# Designing a nanobody against a Sphingomonas phage head closure protein

The target, a phage head closure protein from Sphingomonas: MPLRPGDLRQRVTIQEVSETLNAGGGKTKAWNDVATVWAQVTPSSGGEAFAQGVARNTQFYKVLIRYRAGVTPRNRMVWNGQPLNIRTCSDPDGTREALQMMAESGSPEPA

The starting nanobody (VHH), numbered sequentially along its chain: EVQLVESGGGLVQAGGSLRLSCAASGRTSGIGIMGWFRQAPGKERTFVARIEWYNGRTYYADSVKGRFTISRDNAKNTVYLQMNSLKPEDTAIYYCAALDFSNFVKPKNYWGQGTQVTVSS

All structures and outcomes here are computed predictions, and none has been confirmed by experiment.

## The binding loops

What does Y59->W, a larger aromatic ring in the binder's CDR2, do? The parent (the best design so far) is the starting nanobody, which cannot be placed reliably on the target, so its residues have no known partners.

Prediction: Computed binding is essentially unchanged, and the parent is kept. The new design's placement is also uncertain.

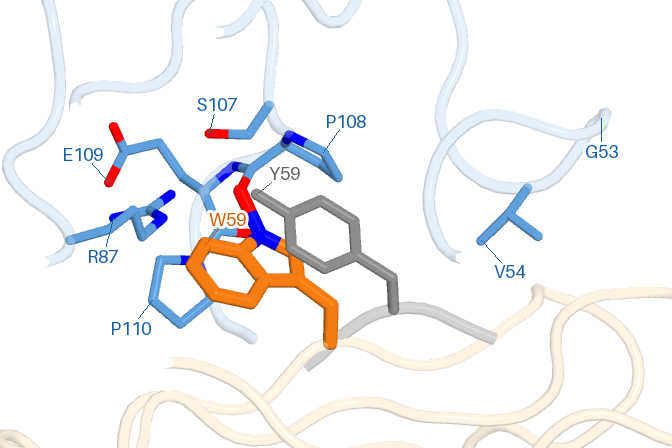
Binder Y59->W near target V54, R87 and P108, with the old side chain in gray, the new one in orange and target residues in blue. In every panel, a dashed line is a polar contact in that particular model; some don't hold up in repeat predictions, and the text doesn't count them.

How does the binder fare with R50->D + Y59->F, which reverses one CDR2 charge and removes a hydroxyl?

Prediction: The design underperforms the parent in silico and is dropped. With no dependable contacts and two substitutions at once, the cause cannot be assigned.

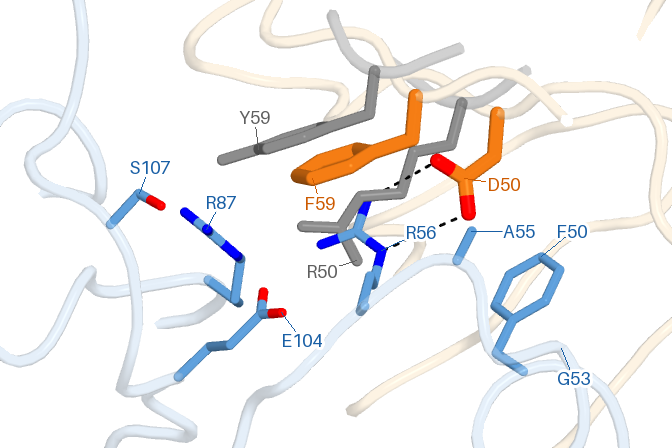
Binder R50->D + Y59->F, with target F50, G53, R87 and E104.

What follows from F101->Y, which adds a hydroxyl to a ring in the binder's CDR3?

Prediction: Computed binding goes down, so the binder keeps F101. The position may disfavor a polar ring tip, though the modelled complex is too uncertain to show why.

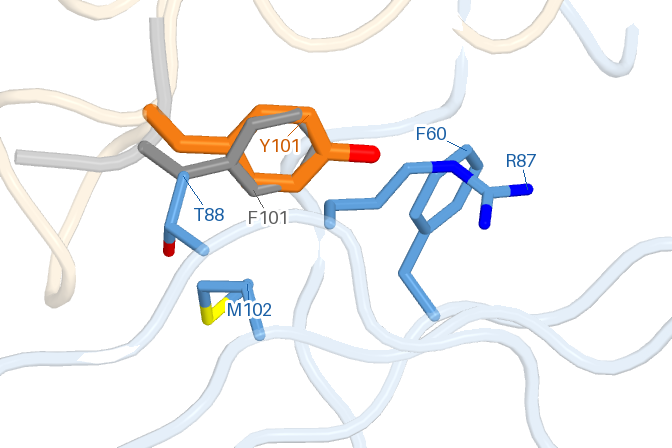
Binder F101->Y beside target F60, R87, T88 and M102.

Does M34->I, a branched side chain in place of a flexible one in the binder's CDR1, make a difference?

Prediction: The design scores about level with the parent and is not adopted. It still has no settled position on the target.

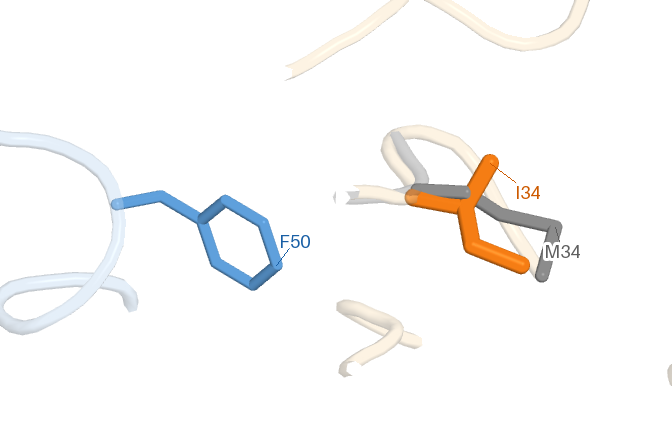
Binder M34->I, shown with target F50.

What happens with G35->F + F104->H, adding bulk to the binder's CDR1 and a more polar ring to its CDR3?

Prediction: Computed binding holds roughly steady, and the parent stays. Contacts remain uncertain, and the substitutions could be individually neutral or could offset each other.

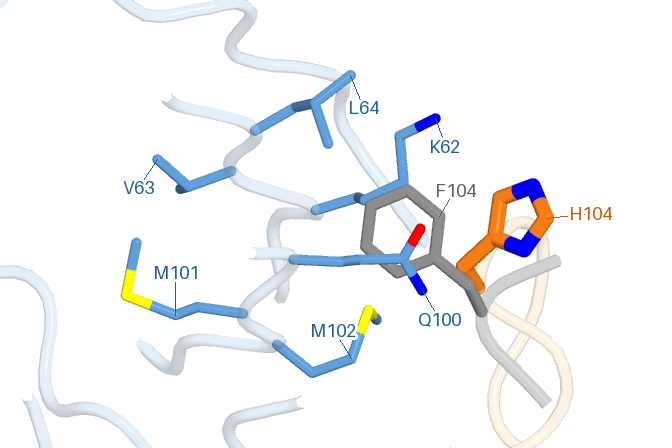
Binder F104->H among target K62, Q100, M101 and M102.

How does Y54->F + F101->H compare, with one binder ring made less polar in CDR2 and another more polar in CDR3?

Prediction: This is a poorer predicted binder and is set aside. Added polarity at binder position 101 may again be unwelcome, but neither substitution is isolated and no trustworthy structure separates them.

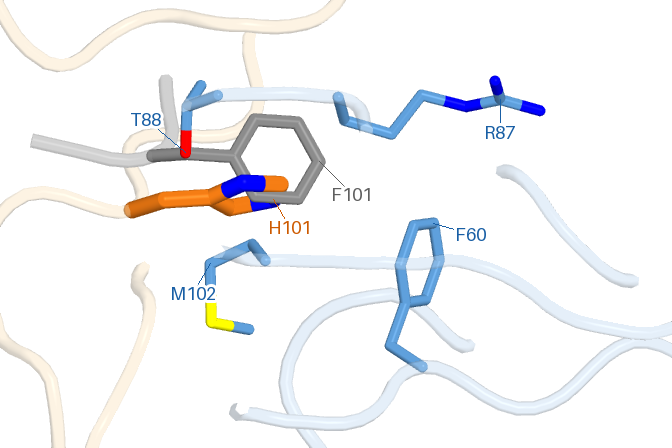
Binder F101->H, with target F60, R87, T88 and M102.

## Side chains of CDR2 and CDR3

What is the effect of R57->L, which trades a positive charge in the binder's CDR2 for an aliphatic side chain?

Prediction: The design performs much like the parent in silico and does not replace it. Its placement is unresolved, but the charge appears dispensable.

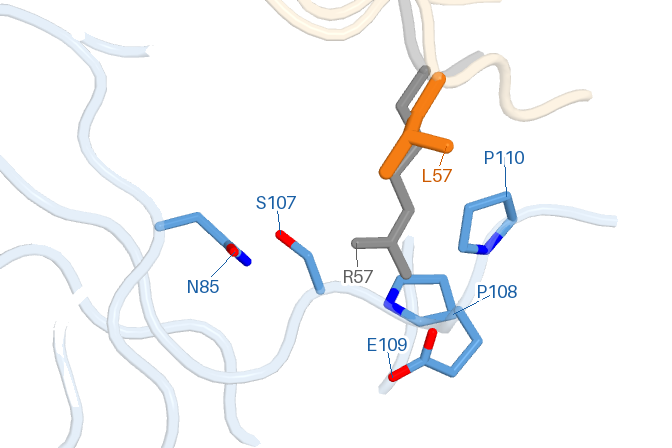
Binder R57->L near target N85, P108, E109 and P110.

What comes of R50->K + E52->M, keeping a positive charge in the binder's CDR2 while removing a negative one?

Prediction: The pair scores below the parent and is dropped. There are no reliable contacts to say which substitution is responsible.

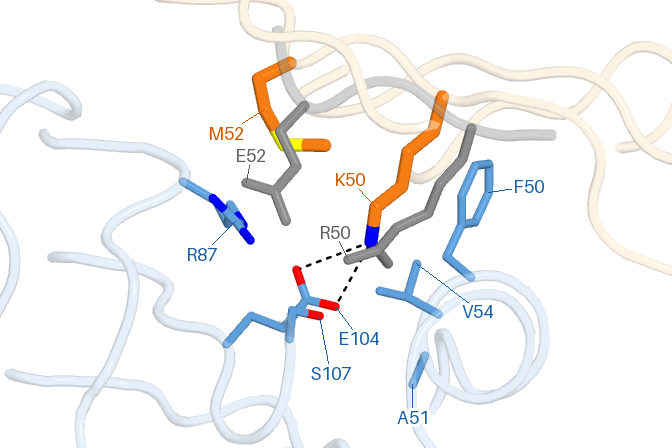
Binder R50->K + E52->M, with target F50, V54, R87 and E104.

How does the binder respond to F101->N, a small amide in place of the CDR3 ring?

Prediction: Computed binding falls, and the parent is retained. Although the geometry is uncertain, tyrosine, histidine and asparagine here have all appeared in poorer designs, suggesting a preference for a nonpolar side chain.

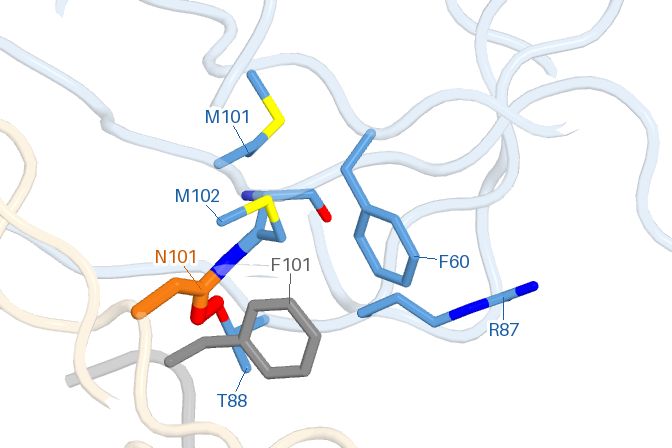
Binder F101->N beside target F60, R87, T88 and M102.

What does Y54->L do, replacing an aromatic residue of the binder's CDR2 with a smaller aliphatic one?

Prediction: It underperforms in silico, so binder Y54 stays. The ring or its hydroxyl may be useful, an inference with no firm structure behind it.

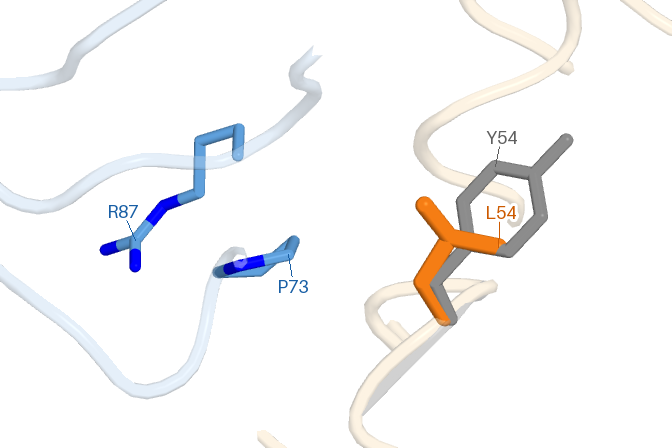
Binder Y54->L near target P73 and R87, with the old binder laid onto the new pose.

What if the binder takes R50->M alone, leaving a long CDR2 side chain without a charge?

Prediction: The result is a poorer predicted binder and is not kept. Its contacts are unknown, but this single substitution suggests that arginine's charge or hydrogen bonding matters.

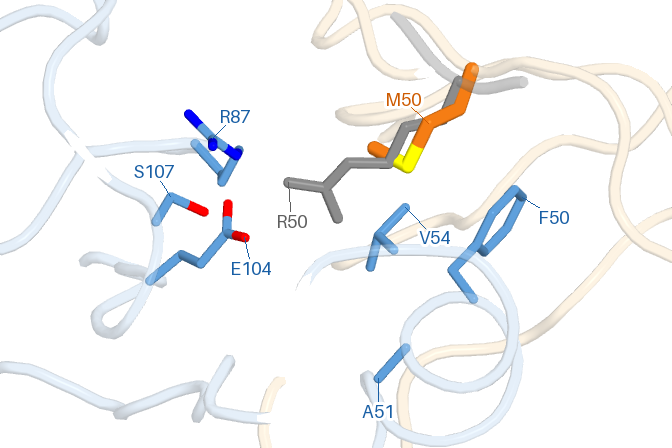
Binder R50->M, with target F50, V54, R87 and E104.

Where does P107->Q + N109->W stand, removing a proline and adding a large ring in the binder's CDR3?

Prediction: It scores below the parent and is discarded. The complex is too poorly defined to explain the loss.

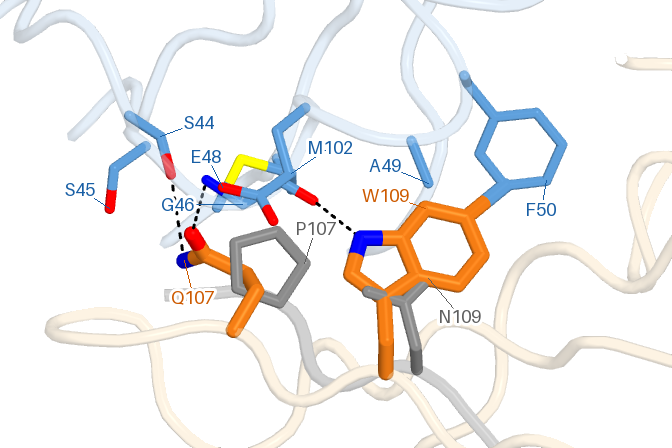
Binder P107->Q + N109->W near target S44, G46, F50 and M102.

What results from R57->Y, which puts an aromatic ring with a hydroxyl in the binder's CDR2?

Prediction: The design outperforms the parent in silico and becomes the new parent, now with a well-defined placement. Binder Y57 hydrogen-bonds to target K29 and rests against target P110. Since leucine here changes little, the gain probably comes from tyrosine itself more than from losing the charge. Aromatic faces often pair well with proline rings.

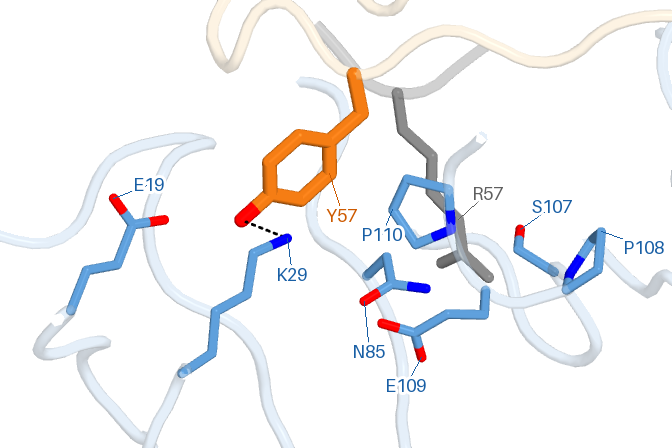
Binder R57->Y, with target K29, E109 and P110.

How does R50->H + Y57->I fare? In the parent, binder R50 lies against target F50 and V54 and forms a salt bridge with target E104, close to the like charge of target R87. Binder Y57 contacts target K29 and P110.

Prediction: Computed binding drops sharply, and the parent is kept. The design can no longer be placed reliably. Losing both the salt bridge and the tyrosine contacts is a plausible cause, though their shares cannot be separated.

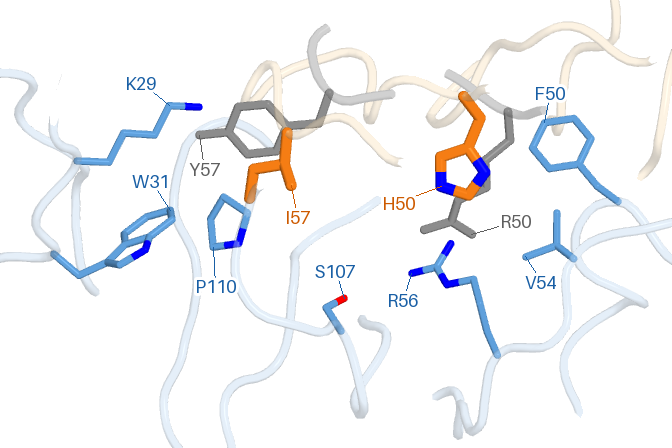
Binder R50->H + Y57->I, with target K29, F50, V54 and P110.

## CDR3 and the target's strands

What does F104->M + V105->L do in CDR3? Binder F104 sits against target K62, Q100, M101 and M102, while the backbone of binder V105 hydrogen-bonds to target S44.

Prediction: This is a better predicted binder, and both substitutions carry forward. Binder M104 keeps the ring's partners and makes a backbone hydrogen bond to target S44. Binder L105 touches target T42 and K62 and bonds backbone to backbone with target S45.

Elsewhere, binder Y54 gains contact with target T88, and binder N55 meets target P73 and hydrogen-bonds to its backbone. Binder Y57 loses its bond to target K29, and binder P107 leaves target F60. A flexible methionine and a longer leucine may seat the loop better, but neither can be credited alone.

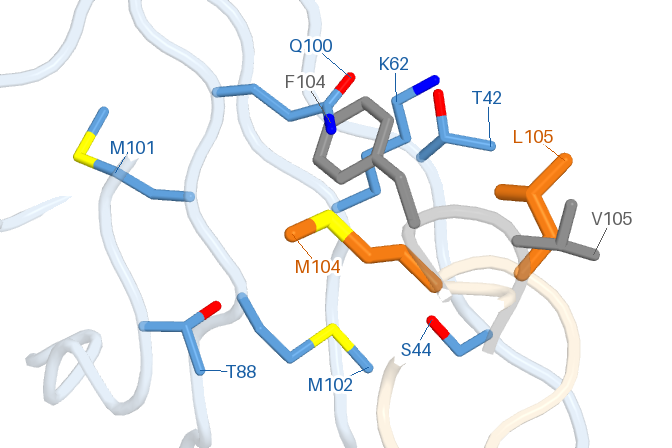
Binder F104->M + V105->L among target T42, S44, K62 and M102.

Does K106->R matter, given that binder K106 in CDR3 only grazes target S45?

Prediction: Computed binding hardly moves, so the lysine stays. Arginine also just brushes target S45, suggesting that neither side chain contributes much.

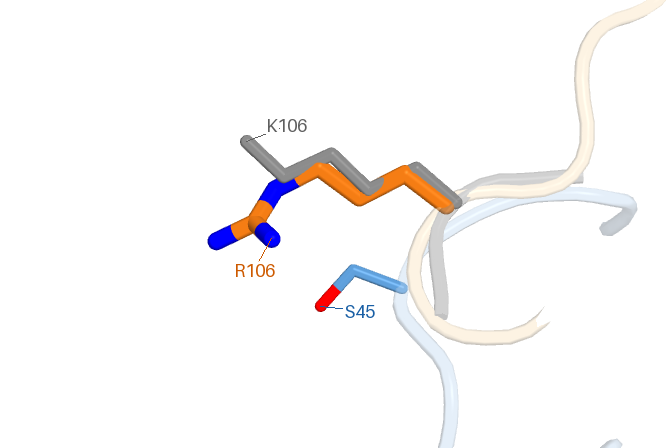
Binder K106->R next to target S45.

What happens with P107->L in CDR3, where binder P107 rests on target S44?

Prediction: Computed binding goes up, and this design becomes the parent. Binder L107 contacts target S44, G46, F60 and M102 and forms a main-chain hydrogen bond with target S45. Binder R50 and N109 gain hydrogen bonds to the backbones of target F50 and G46, respectively, while binder N55 loses its bond to target P73.

Leucine probably helps by reaching the hydrophobic target residues F60 and M102. It also has the backbone NH that proline lacks. So does glutamine, but that substitution came paired with N109->W and cannot be judged alone.

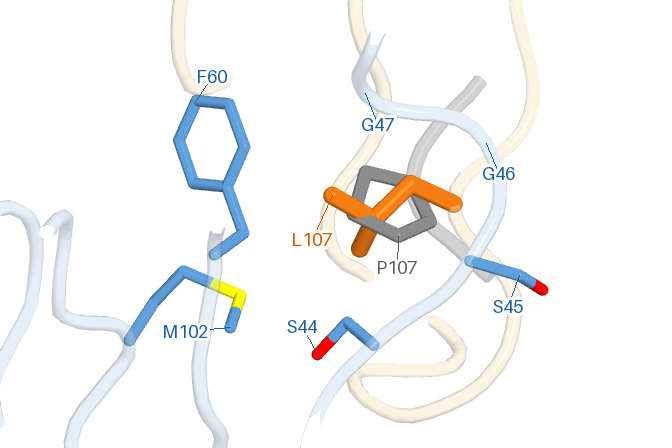
Binder P107->L, with target S44, S45, G46, F60 and M102.

How does F101->L compare, when binder F101 in CDR3 nestles among target F60, R87, T88 and M102?

Prediction: The design scores below the parent and is dropped. Binder L101 retains only the contact with target M102. Being nonpolar is apparently not enough: alongside the polar variants, this suggests that the site favors the breadth of a plain aromatic ring.

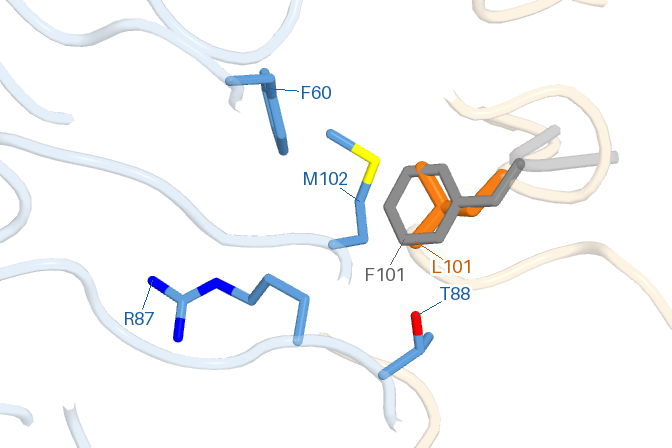
Binder F101->L beside target F60, R87, T88 and M102.

## CDR2 and the target's charged patch

What is the effect of E52->S in CDR2? Binder E52 leans on target R87 and forms a salt bridge with it, while lying near the like charge of target E104.

Prediction: The design outperforms the parent in silico and takes its place. Binder S52 makes only glancing contact with target R87 and E109. Binder Y57 now lies against target E109, binder Y59 exchanges its packing and hydrogen bond at target P108 for a hydrogen bond to target E109, and binder N55 regains its bond to the backbone of target P73.

A small neutral residue may relieve repulsion from target E104 and let its neighbors settle, outweighing the lost salt bridge. E52->M also removes the charge and appears in a poorer design, but it is bulkier and comes with R50->K.

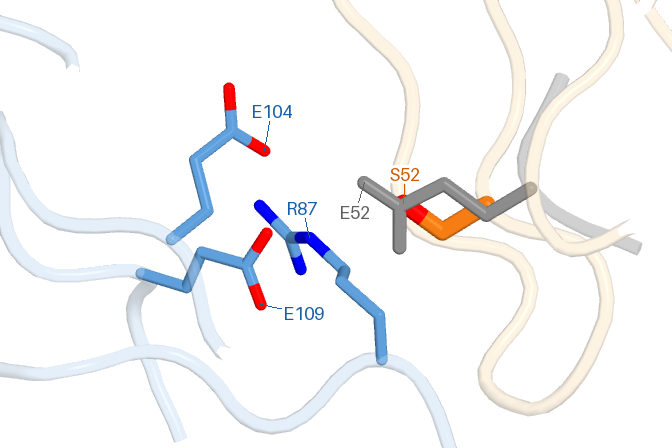
Binder E52->S, with target R87, E104 and E109.

## The whole interface

The best design carries E52->S + R57->Y + F104->M + V105->L + P107->L. It is a far better predicted binder than the starting nanobody, and its interface is modelled with confidence.

Its sequence: EVQLVESGGGLVQAGGSLRLSCAASGRTSGIGIMGWFRQAPGKERTFVARISWYNGYTYYADSVKGRFTISRDNAKNTVYLQMNSLKPEDTAIYYCAALDFSNMLKLKNYWGQGTQVTVSS

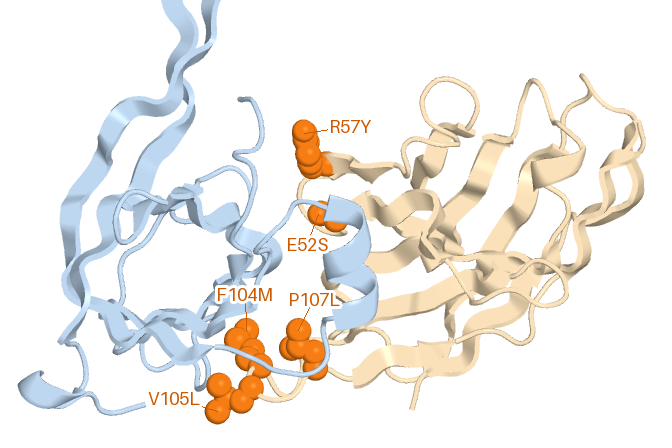
The whole final complex, with the target in pale blue, the binder in pale orange and side chains that differ from the start as orange spheres.

The predictions favor a hydrophobic CDR3 over the target's strands. Binder position 101 does best with phenylalanine, spanning target F60, R87, T88 and M102, and position 107 with leucine, reaching target F60 and M102. Binder M104 and L105, favored as a pair, sit against target K62, while the loop's backbone hydrogen-bonds to target S44 and S45. Binder I33, F37, A97 and L99 surround F50 on the target's helix, although no substitution tests them.

In CDR2, the predictions favor arginine at binder position 50, paired with target E104, and tyrosine at position 54, against target P73 and T88. They also favor tyrosine at binder position 57, against target E109 and P110, and a small neutral serine at position 52, where the target presents mixed charges.

On the same computed evidence, avoid making binder F101 more polar or aliphatic, removing the charge of binder R50, or replacing binder Y54 with leucine. Proline at binder position 107 and glutamate at 52 are also disfavored, the latter showing that a salt bridge should be weighed together with the other charges around it.